# A nanobody against a 2Fe-2S cluster binding protein

The target is a 2Fe-2S iron-sulfur cluster binding domain-containing protein from the Terrabacteria group, possibly just one domain of it: MAPKAGNDRLYQVVFDLPGGARTIEIGGDEFLLDAARRAGIKLPSLCERGWCCTCAVKVLSGTIDQSASLRYYEEDRRAGFALICTGRPRSDLSLRPGAVEEMRAHRDTSHLPVPRGTRAPHITSLPEQPS

The starting nanobody is: QVQLQESGGGLVQAGGSLRLSCAVSGSSISNLYMGWYRQAPGKQREFVASIDSGGITIYRDSVKGRFTISRDNAKNTVYLQMNSLKPEDTAVYYCNALYEDPDDPDYFELYWGQGTQVTVSS

In silico complex, binder last:
Amino acid sequence: MAPKAGNDRLYQVVFDLPGGARTIEIGGDEFLLDAARRAGIKLPSLCERGWCCTCAVKVLSGTIDQSASLRYYEEDRRAGFALICTGRPRSDLSLRPGAVEEMRAHRDTSHLPVPRGTRAPHITSLPEQPS
Amino acid sequence: QVQLQESGGGLVQAGGSLRLSCAVSGSSISNLYMGWYRQAPGKQREFVASIDSGGITIYRDSVKGRFTISRDNAKNTVYLQMNSLKPEDTAVYYCNALYEDPDDPDYFELYWGQGTQVTVSS
């Protein structure tokens, strides 16, 4: 195990999922999406660079470090949104995933960029695997 | 149009190394956020690594310290050096480019290569 830079505390993170809440322990230097995947929790993602909002969650409680996200604004934090593909916990958290449409509406209301590339027919999805 | 062509995949024993290449045409990579994704059979696609227009890199936790993304602007090519390979790294690896239109900040485009197979045997 390589030494971690920064925060290596373990935090209790609750994912409020439609099928019931799941709680896992996540280190302060782990991306939330990576940790969810390790625990078998399937969550939406696309760019995974903190840009397209597909991985957006509503933050019900706690604080998240978004410094690795390409396009995350202070207005997003104040409105209670986080991008978990590049977010790291800084406290125990309670999160509601699947908030992409809410986050996009917030971006529009706040006059911030609203990513649109997820719907471009030839460029927004991974190529189909050959059968 | 931006086009991406991956190469360098193959079969390798656990502990071995491969270098993937992604040749880009239609735009300079200095204007793009380049990245690598992978998808194993029956699994969801996952991000591997990215390098932004300023050279800042991001890696998924499972590959940190083993994989290195880099670019060569003169060859308009992005690389993924993969060391200490494990059977769980077996996947089709896709090069990806994110273009953010400076004239329309609401718009981005994602471009994908066709993928290159990496198979790591134990």
């Amino acid at each position: 195990m390589a030494p971690k830079a920064g925060n290596d505390r373990l935090y209790q993170v609750v994912f409020d999922l439609p099928g019931g809440a799941r709680t896992i322990e996540i280190g302060g230097d782990e991306f939330l999406l990576d940790a969810a995947r390790r625990a078998g929790i399937k969550l939406p993602s696309l760019c995974e660079r903190g840009w397209c909002c597909t991985c957006a969650v509503k933050v019900l409680s706690g604080t998240i470090d978004q410094s690795a996200s390409l396009r995350y604004y202070e207005e997003d934090r104040r409105a209670g949104f986080a991008l978990i593909c590049t977010g790291r916990p800084r406290s125990d958290l309670s999160l509601r995933p699947g908030a992409v449409e809410e986050m996009r509406a917030h971006r529009d209301t706040s006059h911030l960029p609203v990513p649109r590339g997820t719907r471009a027919p030839h460029i927004t999805s991974l190529p189909e695997q050959p059968s | 149009q931006v086009q991406l062509q991956e190469s360098g995949g193959g079969l390798v024993q656990a502990g071995g190394s491969l270098r993937l290449s992604c040749a880009v045409s239609g735009s300079s990579i200095s204007n793009l956020y380049m990245g690598w994704y992978r998808q194993a059979p029956g699994k969801q696609r996952e991000f591997v690594a990215s390098i932004d227009s300023g050279g800042i890199t991001i890696y998924r936790d499972s590959v940190k310290g083993r994989f290195t993304i880099s670019r060569d602007n003169a060859k308009n090519t992005v690389y993924l050096q993969m060391n200490s390979l494990k059977p769980e790294d077996t996947a089709v690896y896709y090069c990806n480019a994110l273009y953010e239109d400076p004239d329309d900040p609401d718009y981005f485009e994602l471009y994908w290569g066709q993928g290159t197979q990496v198979t790591v045997s134990s």

The site is mostly loops. The target's Cys47, Arg49, Trp51, Leu70 and Arg71 face the binder's CDRs and framework, while its stretch from Val114 onward runs alongside CDR3. Numbering is sequential along each chain, not by an antibody scheme. All structures and outcomes here are model predictions, and none comes from an experiment. Each mutant is built on and compared with the working design, the best so far.

## CDR1 and CDR2 at the target's Arg49 and Leu70

With Y33E in CDR1, the modelled interface deteriorates. The binder's Tyr33 lies against the target's Leu70, hydrogen-bonds to Arg71 and uses its backbone to bond to Arg49. Glutamate exchanges these for packing and a salt bridge with Arg49. An exposed charge pair probably does not make up for the ring's contacts.

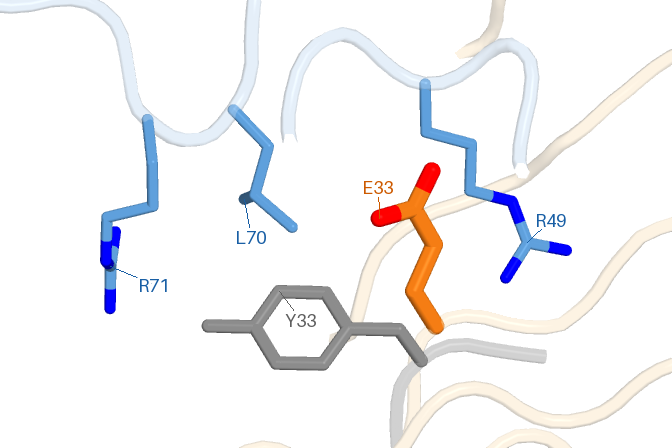
Y33E near the target's Arg49, Leu70 and Arg71, with the old side chain gray, the new one orange and target residues blue. In every panel, a dashed line is a polar contact in that particular model; the text counts only contacts that most of the models share.

The next mutant pairs G35W in CDR1 with D52R in CDR2, and the modelled interface improves. The original glycine and aspartate hardly reach the target. Tryptophan now covers the target's Arg49 and Leu70, while arginine rests on Leu70 and hydrogen-bonds to the backbone of Ser67 and Ser69. The pose shifts, and the binder's Tyr37 turns from the target's Cys47 backbone to Arg49. Either longer side chain could be responsible, and both enter the working design.

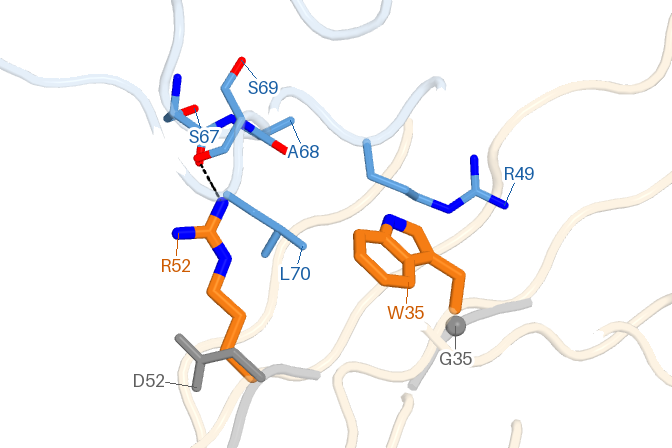
G35W and D52R by the target's Arg49 and Ser67 to Leu70, with the old binder laid onto the new pose.

## CDR3 and CDR2 around the target's Arg49 and Trp51

Replacing neighbouring CDR3 residues with Y107L and F108L makes the modelled interface deteriorate. The binder's Tyr107 spans the target's Arg116 to Arg119, but leucine touches only Arg119. The binder's Phe108 nestles among the target's Leu46, Cys47, Trp51 and Cys52 and makes backbone bonds to Gly117 and Thr118, whereas leucine keeps only Trp51. The binder's Asp106 also loses its bonds to the target's Arg116, suggesting that the loop as a whole sits less well.

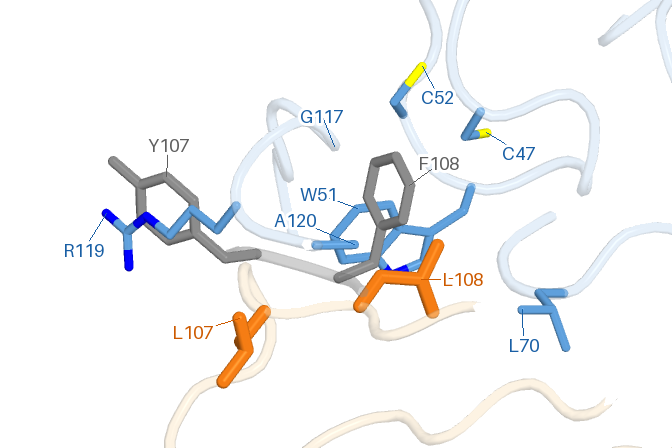
Y107L and F108L among the target's Cys47, Trp51, Cys52, Gly117 and Arg119.

The modelled interface deteriorates sharply with N96I, at the base of CDR3. Asparagine hydrogen-bonds to the target's Arg49, and isoleucine can only press against it. A branched hydrocarbon is probably a poor neighbour for a charged group that needs hydrogen-bond acceptors.

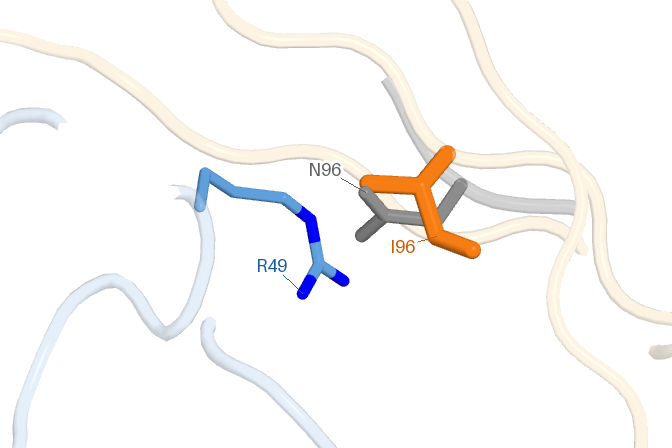
N96I beside the target's Arg49.

Combining R52E in CDR2 with P105L in CDR3 also makes the modelled interface deteriorate. Glutamate stays against the target's Leu70 but loses arginine's bonds to the Ser67 and Ser69 backbone, as expected of a side chain that cannot donate to carbonyls. The proline only grazes the target's Trp51 and Arg71, and leucine reaches Pro113 instead. The lost bonds are a plausible cause, though removing proline may also loosen the loop.

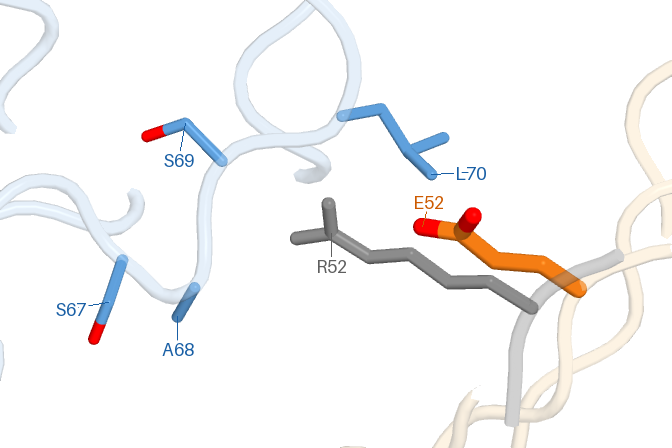
R52E next to the target's Ser67, Ala68, Ser69 and Leu70.

N96S improves the modelled interface greatly and joins the working design. Serine hydrogen-bonds to the target's Arg49 just as asparagine does, so the contacts alone do not explain the gain. Taken with the isoleucine result, it suggests a tight space best suited to a small polar group.

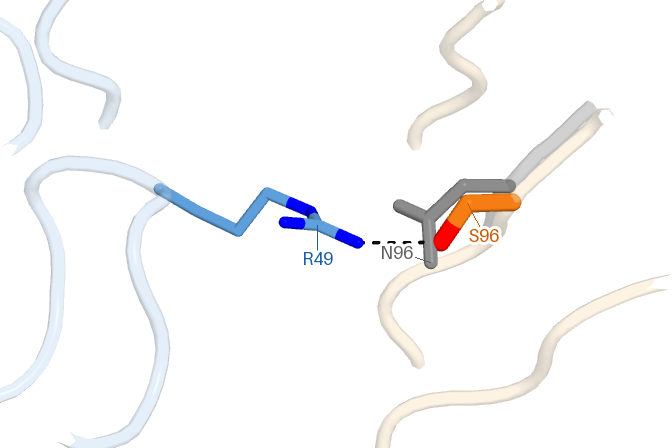
N96S beside the target's Arg49.

When I58Q in CDR2 is joined by E100W in CDR3, the modelled interface deteriorates badly. Glutamine trades isoleucine's contact with the target's Ala68 for a bond to the Ser67 backbone. Tryptophan lies against the target's Trp51 and Arg71, but gives up glutamate's hydrogen bond to the former and salt bridge with the latter. Losing this well-matched acid is the likelier cause, although neither replacement is tested alone.

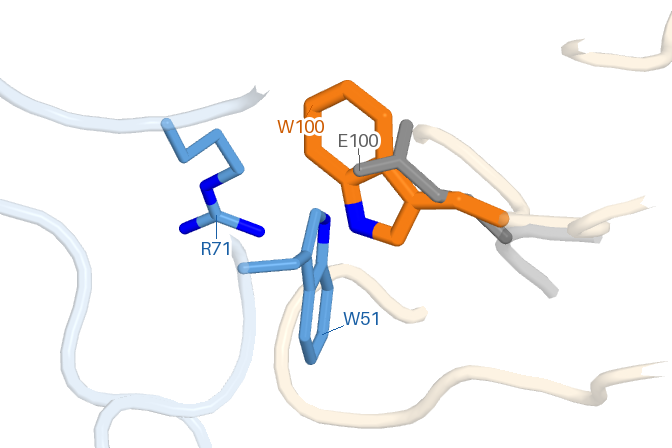
E100W with the target's Trp51 and Arg71.

A mutant carrying P105L and L110F, both in CDR3, sees the modelled interface deteriorate. The new Leu105 again finds the target's Pro113. The binder's Leu110 fits against the target's Cys47, Arg49 and Ile123, while phenylalanine leaves them for Thr124. The rigid ring may not fit where the leucine sits, but the proline replacement could contribute too.

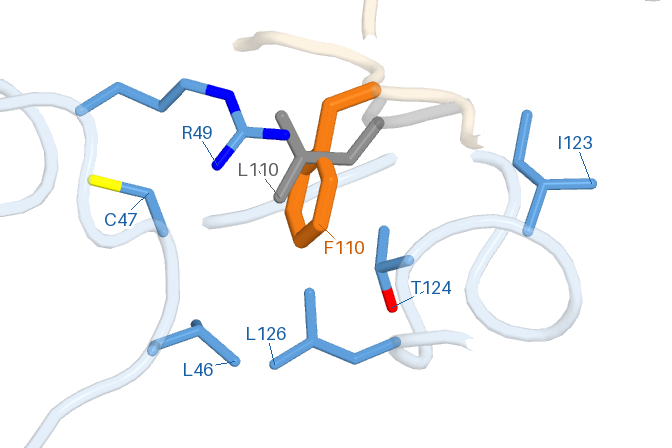
L110F near the target's Cys47, Arg49, Ile123 and Thr124.

D106T leaves the modelled interface essentially unchanged and is not adopted here. Both CDR3 residues rest on the target's Arg116 and pair with it backbone to backbone, and threonine adds a similar bond to Gly117. This contact seems to depend on the main chain more than on a negative charge.

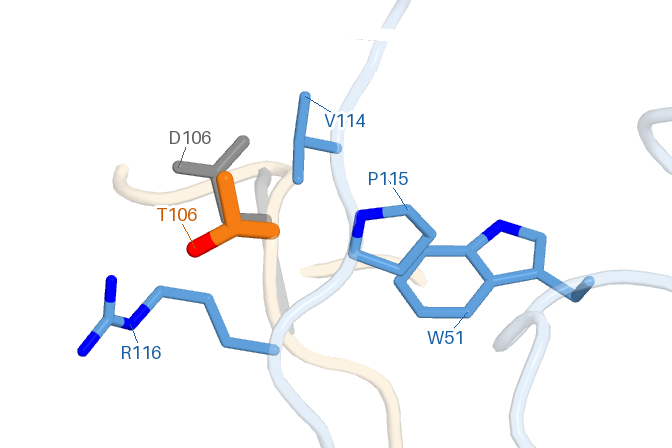
D106T along the target's Val114, Pro115 and Arg116.

With I58E and P105M together, the modelled interface deteriorates. Glutamate keeps isoleucine's contact with the target's Ala68 and forms a salt bridge with Arg88, while methionine settles on Arg71. However, the binder's Asp61 loses its own bridge to Arg88, and its Ser62 loses a backbone bond to the target's Asp29. The new acid may simply displace an existing partner.

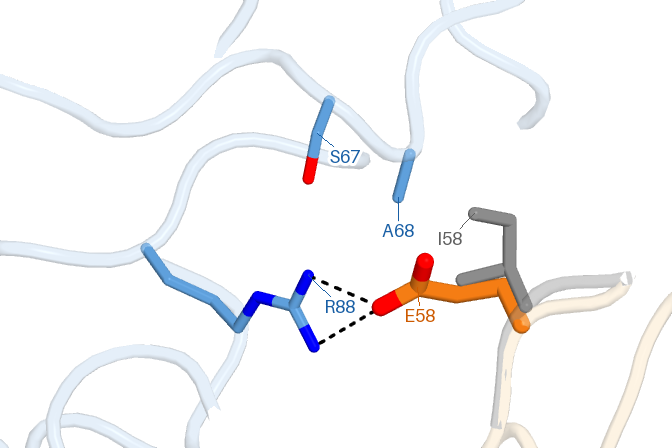
I58E by the target's Ser67, Ala68 and Arg88.

## CDR1 and the far end of CDR3

The modelled interface deteriorates under Y33F plus F108L. In this pose the binder's Tyr33 just leans on the target's Leu70, and phenylalanine does likewise. The new Leu108 keeps the target's Trp51 and Thr118 and bonds to the Gly117 and Arg119 backbone, but no longer reaches Leu46, Cys47 or Cys52. The visible losses centre on CDR3, though the missing hydroxyl in CDR1 may also matter.

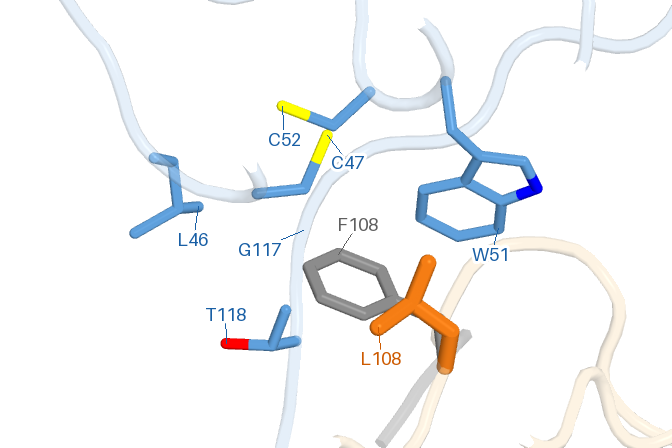
F108L among the target's Leu46, Cys47, Trp51, Cys52, Gly117 and Thr118.

A broader mutant combines Y33G, Y59N, F108L and Y111F, and the modelled interface deteriorates steeply. Glycine abandons the target's Leu70, and asparagine in CDR2 loses tyrosine's faint contact with Arg88. Leucine again misses the target's Leu46, Cys47 and Cys52, while the new Phe111 gains Ile123. The binder's Arg52 also loses its bond to the target's Ser67. Uncovering Leu70 may add to the damage, but the effects cannot be separated.

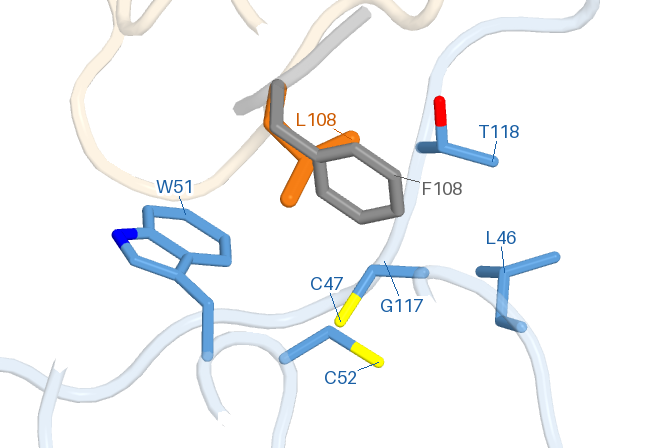
F108L in this broader mutant, with the target's Leu46, Cys47, Trp51, Cys52 and Thr118.

E109I with L110P makes the modelled interface deteriorate severely. Neither glutamate nor isoleucine at binder position 109 has much contact with the target. Proline at 110 gives up leucine's packing on the target's Cys47 and Ile123 and only brushes Arg49. The binder's Asp106 also loses its backbone bond to the target's Arg116, so proline may be distorting the path of CDR3.

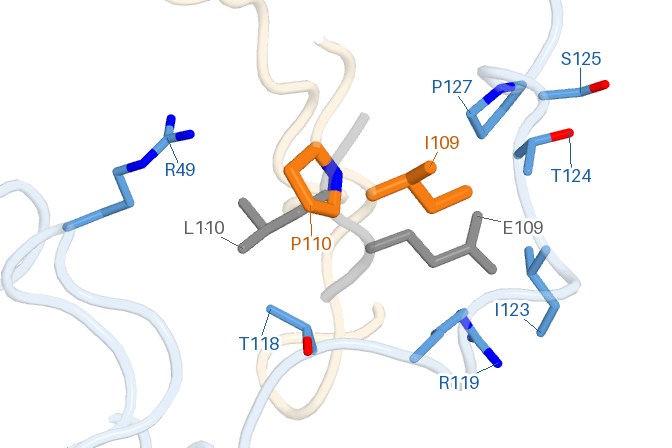
E109I and L110P near the target's Arg49, Thr118, Arg119 and Ile123.

Taking Y33H, D106T, F108G and L110M together, the modelled interface improves, and all are carried forward. Histidine keeps a ring on the target's Leu70, and threonine preserves the backbone pairing with Arg116. Methionine retains leucine's contacts with the target's Cys47 and Arg49 and reaches Thr118 in place of Ile123. Glycine sheds all of phenylalanine's packing, leaving a backbone bond to the target's Gly117. The contacts do not account for the gain. Glycine and a flexible methionine may let the loop settle differently, but no single replacement can take the credit.

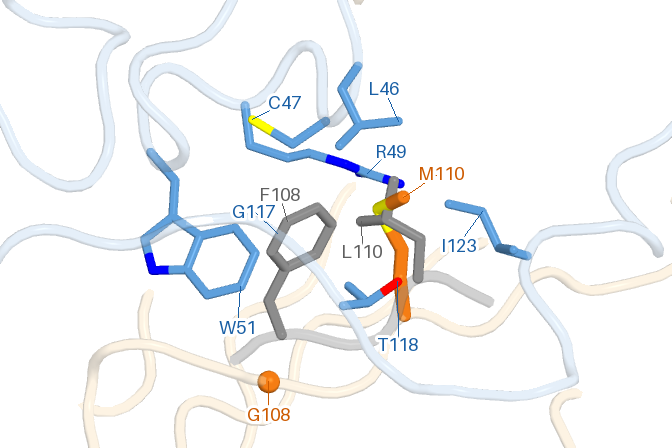
F108G and L110M with the target's Cys47, Arg49, Trp51, Gly117, Thr118 and Ile123.

With W35K, S96A, Y107W and Y111F, the modelled interface deteriorates drastically. The mutant cannot be placed reliably on the target, so its contacts are unknown. In the working design, the binder's Trp35 and Ser96 both engage the target's Arg49, its Tyr107 rests on Arg119, and its Tyr111 has no lasting contact. Lysine would bring a like charge toward Arg49 and alanine would remove a hydrogen bond to it, which is a plausible but unproven explanation.

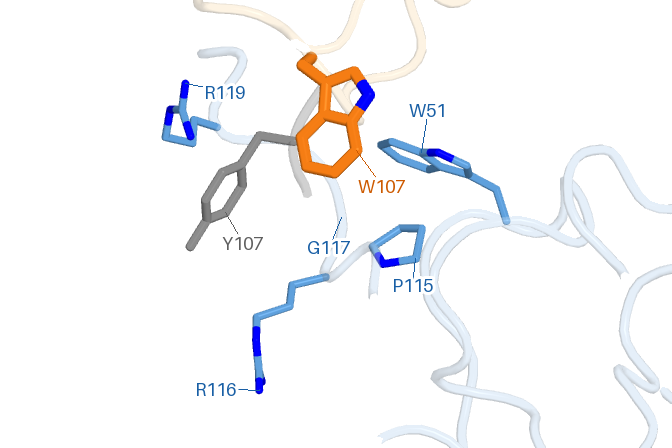
Y107W near the target's Trp51, Arg116, Gly117 and Arg119, with the mutant laid onto the earlier design's pose.

## The whole interface

The best design carries Y33H, G35W, D52R, N96S, D106T, F108G and L110M. Its modelled interface is confidently predicted and greatly improved over the start.

Its sequence is: QVQLQESGGGLVQAGGSLRLSCAVSGSSISNLHMWWYRQAPGKQREFVASIRSGGITIYRDSVKGRFTISRDNAKNTVYLQMNSLKPEDTAVYYCSALYEDPDDPTYGEMYWGQGTQVTVSS

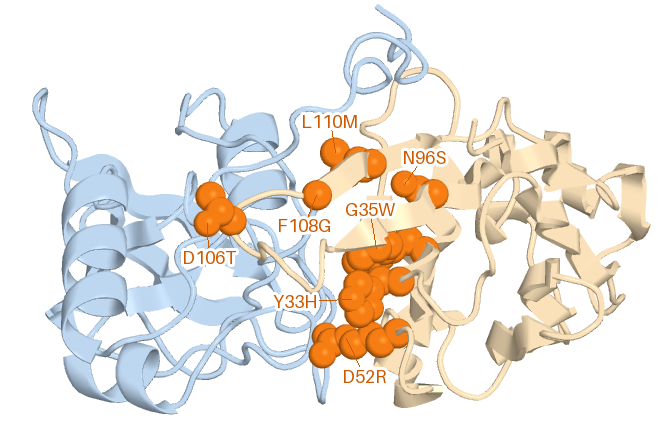
The final complex, with the target pale blue, the binder pale orange and side chains that differ from the start as orange spheres.

The predictions favor a binder that surrounds the target's Arg49 with aromatic residues at 35 and 37 and a small hydrogen-bonding residue at 96. Serine at 96 is the clearest isolated gain. Near the target's Leu70, they favor a ring at binder position 33 and arginine at 52, which can donate to the loop backbone. Glutamate at binder position 100 complements the target's Trp51 and Arg71.

Further along CDR3, the favored designs pair their backbone with the target's Arg116 and Gly117, using aspartate or threonine at 106. They keep tyrosine at 107 and leucine or methionine at 110, against the target's Cys47 and Arg49. Position 108 need not be large, since glycine serves in the best combination.

The predictions argue against isoleucine at binder position 96 and glutamate at 33. With less certainty, because these replacements only appear alongside others, they also disfavor lysine at 35, glutamate at 52, tryptophan at 100, leucine at 108, proline or phenylalanine at 110, and replacing the binder's Ile58 or Pro105.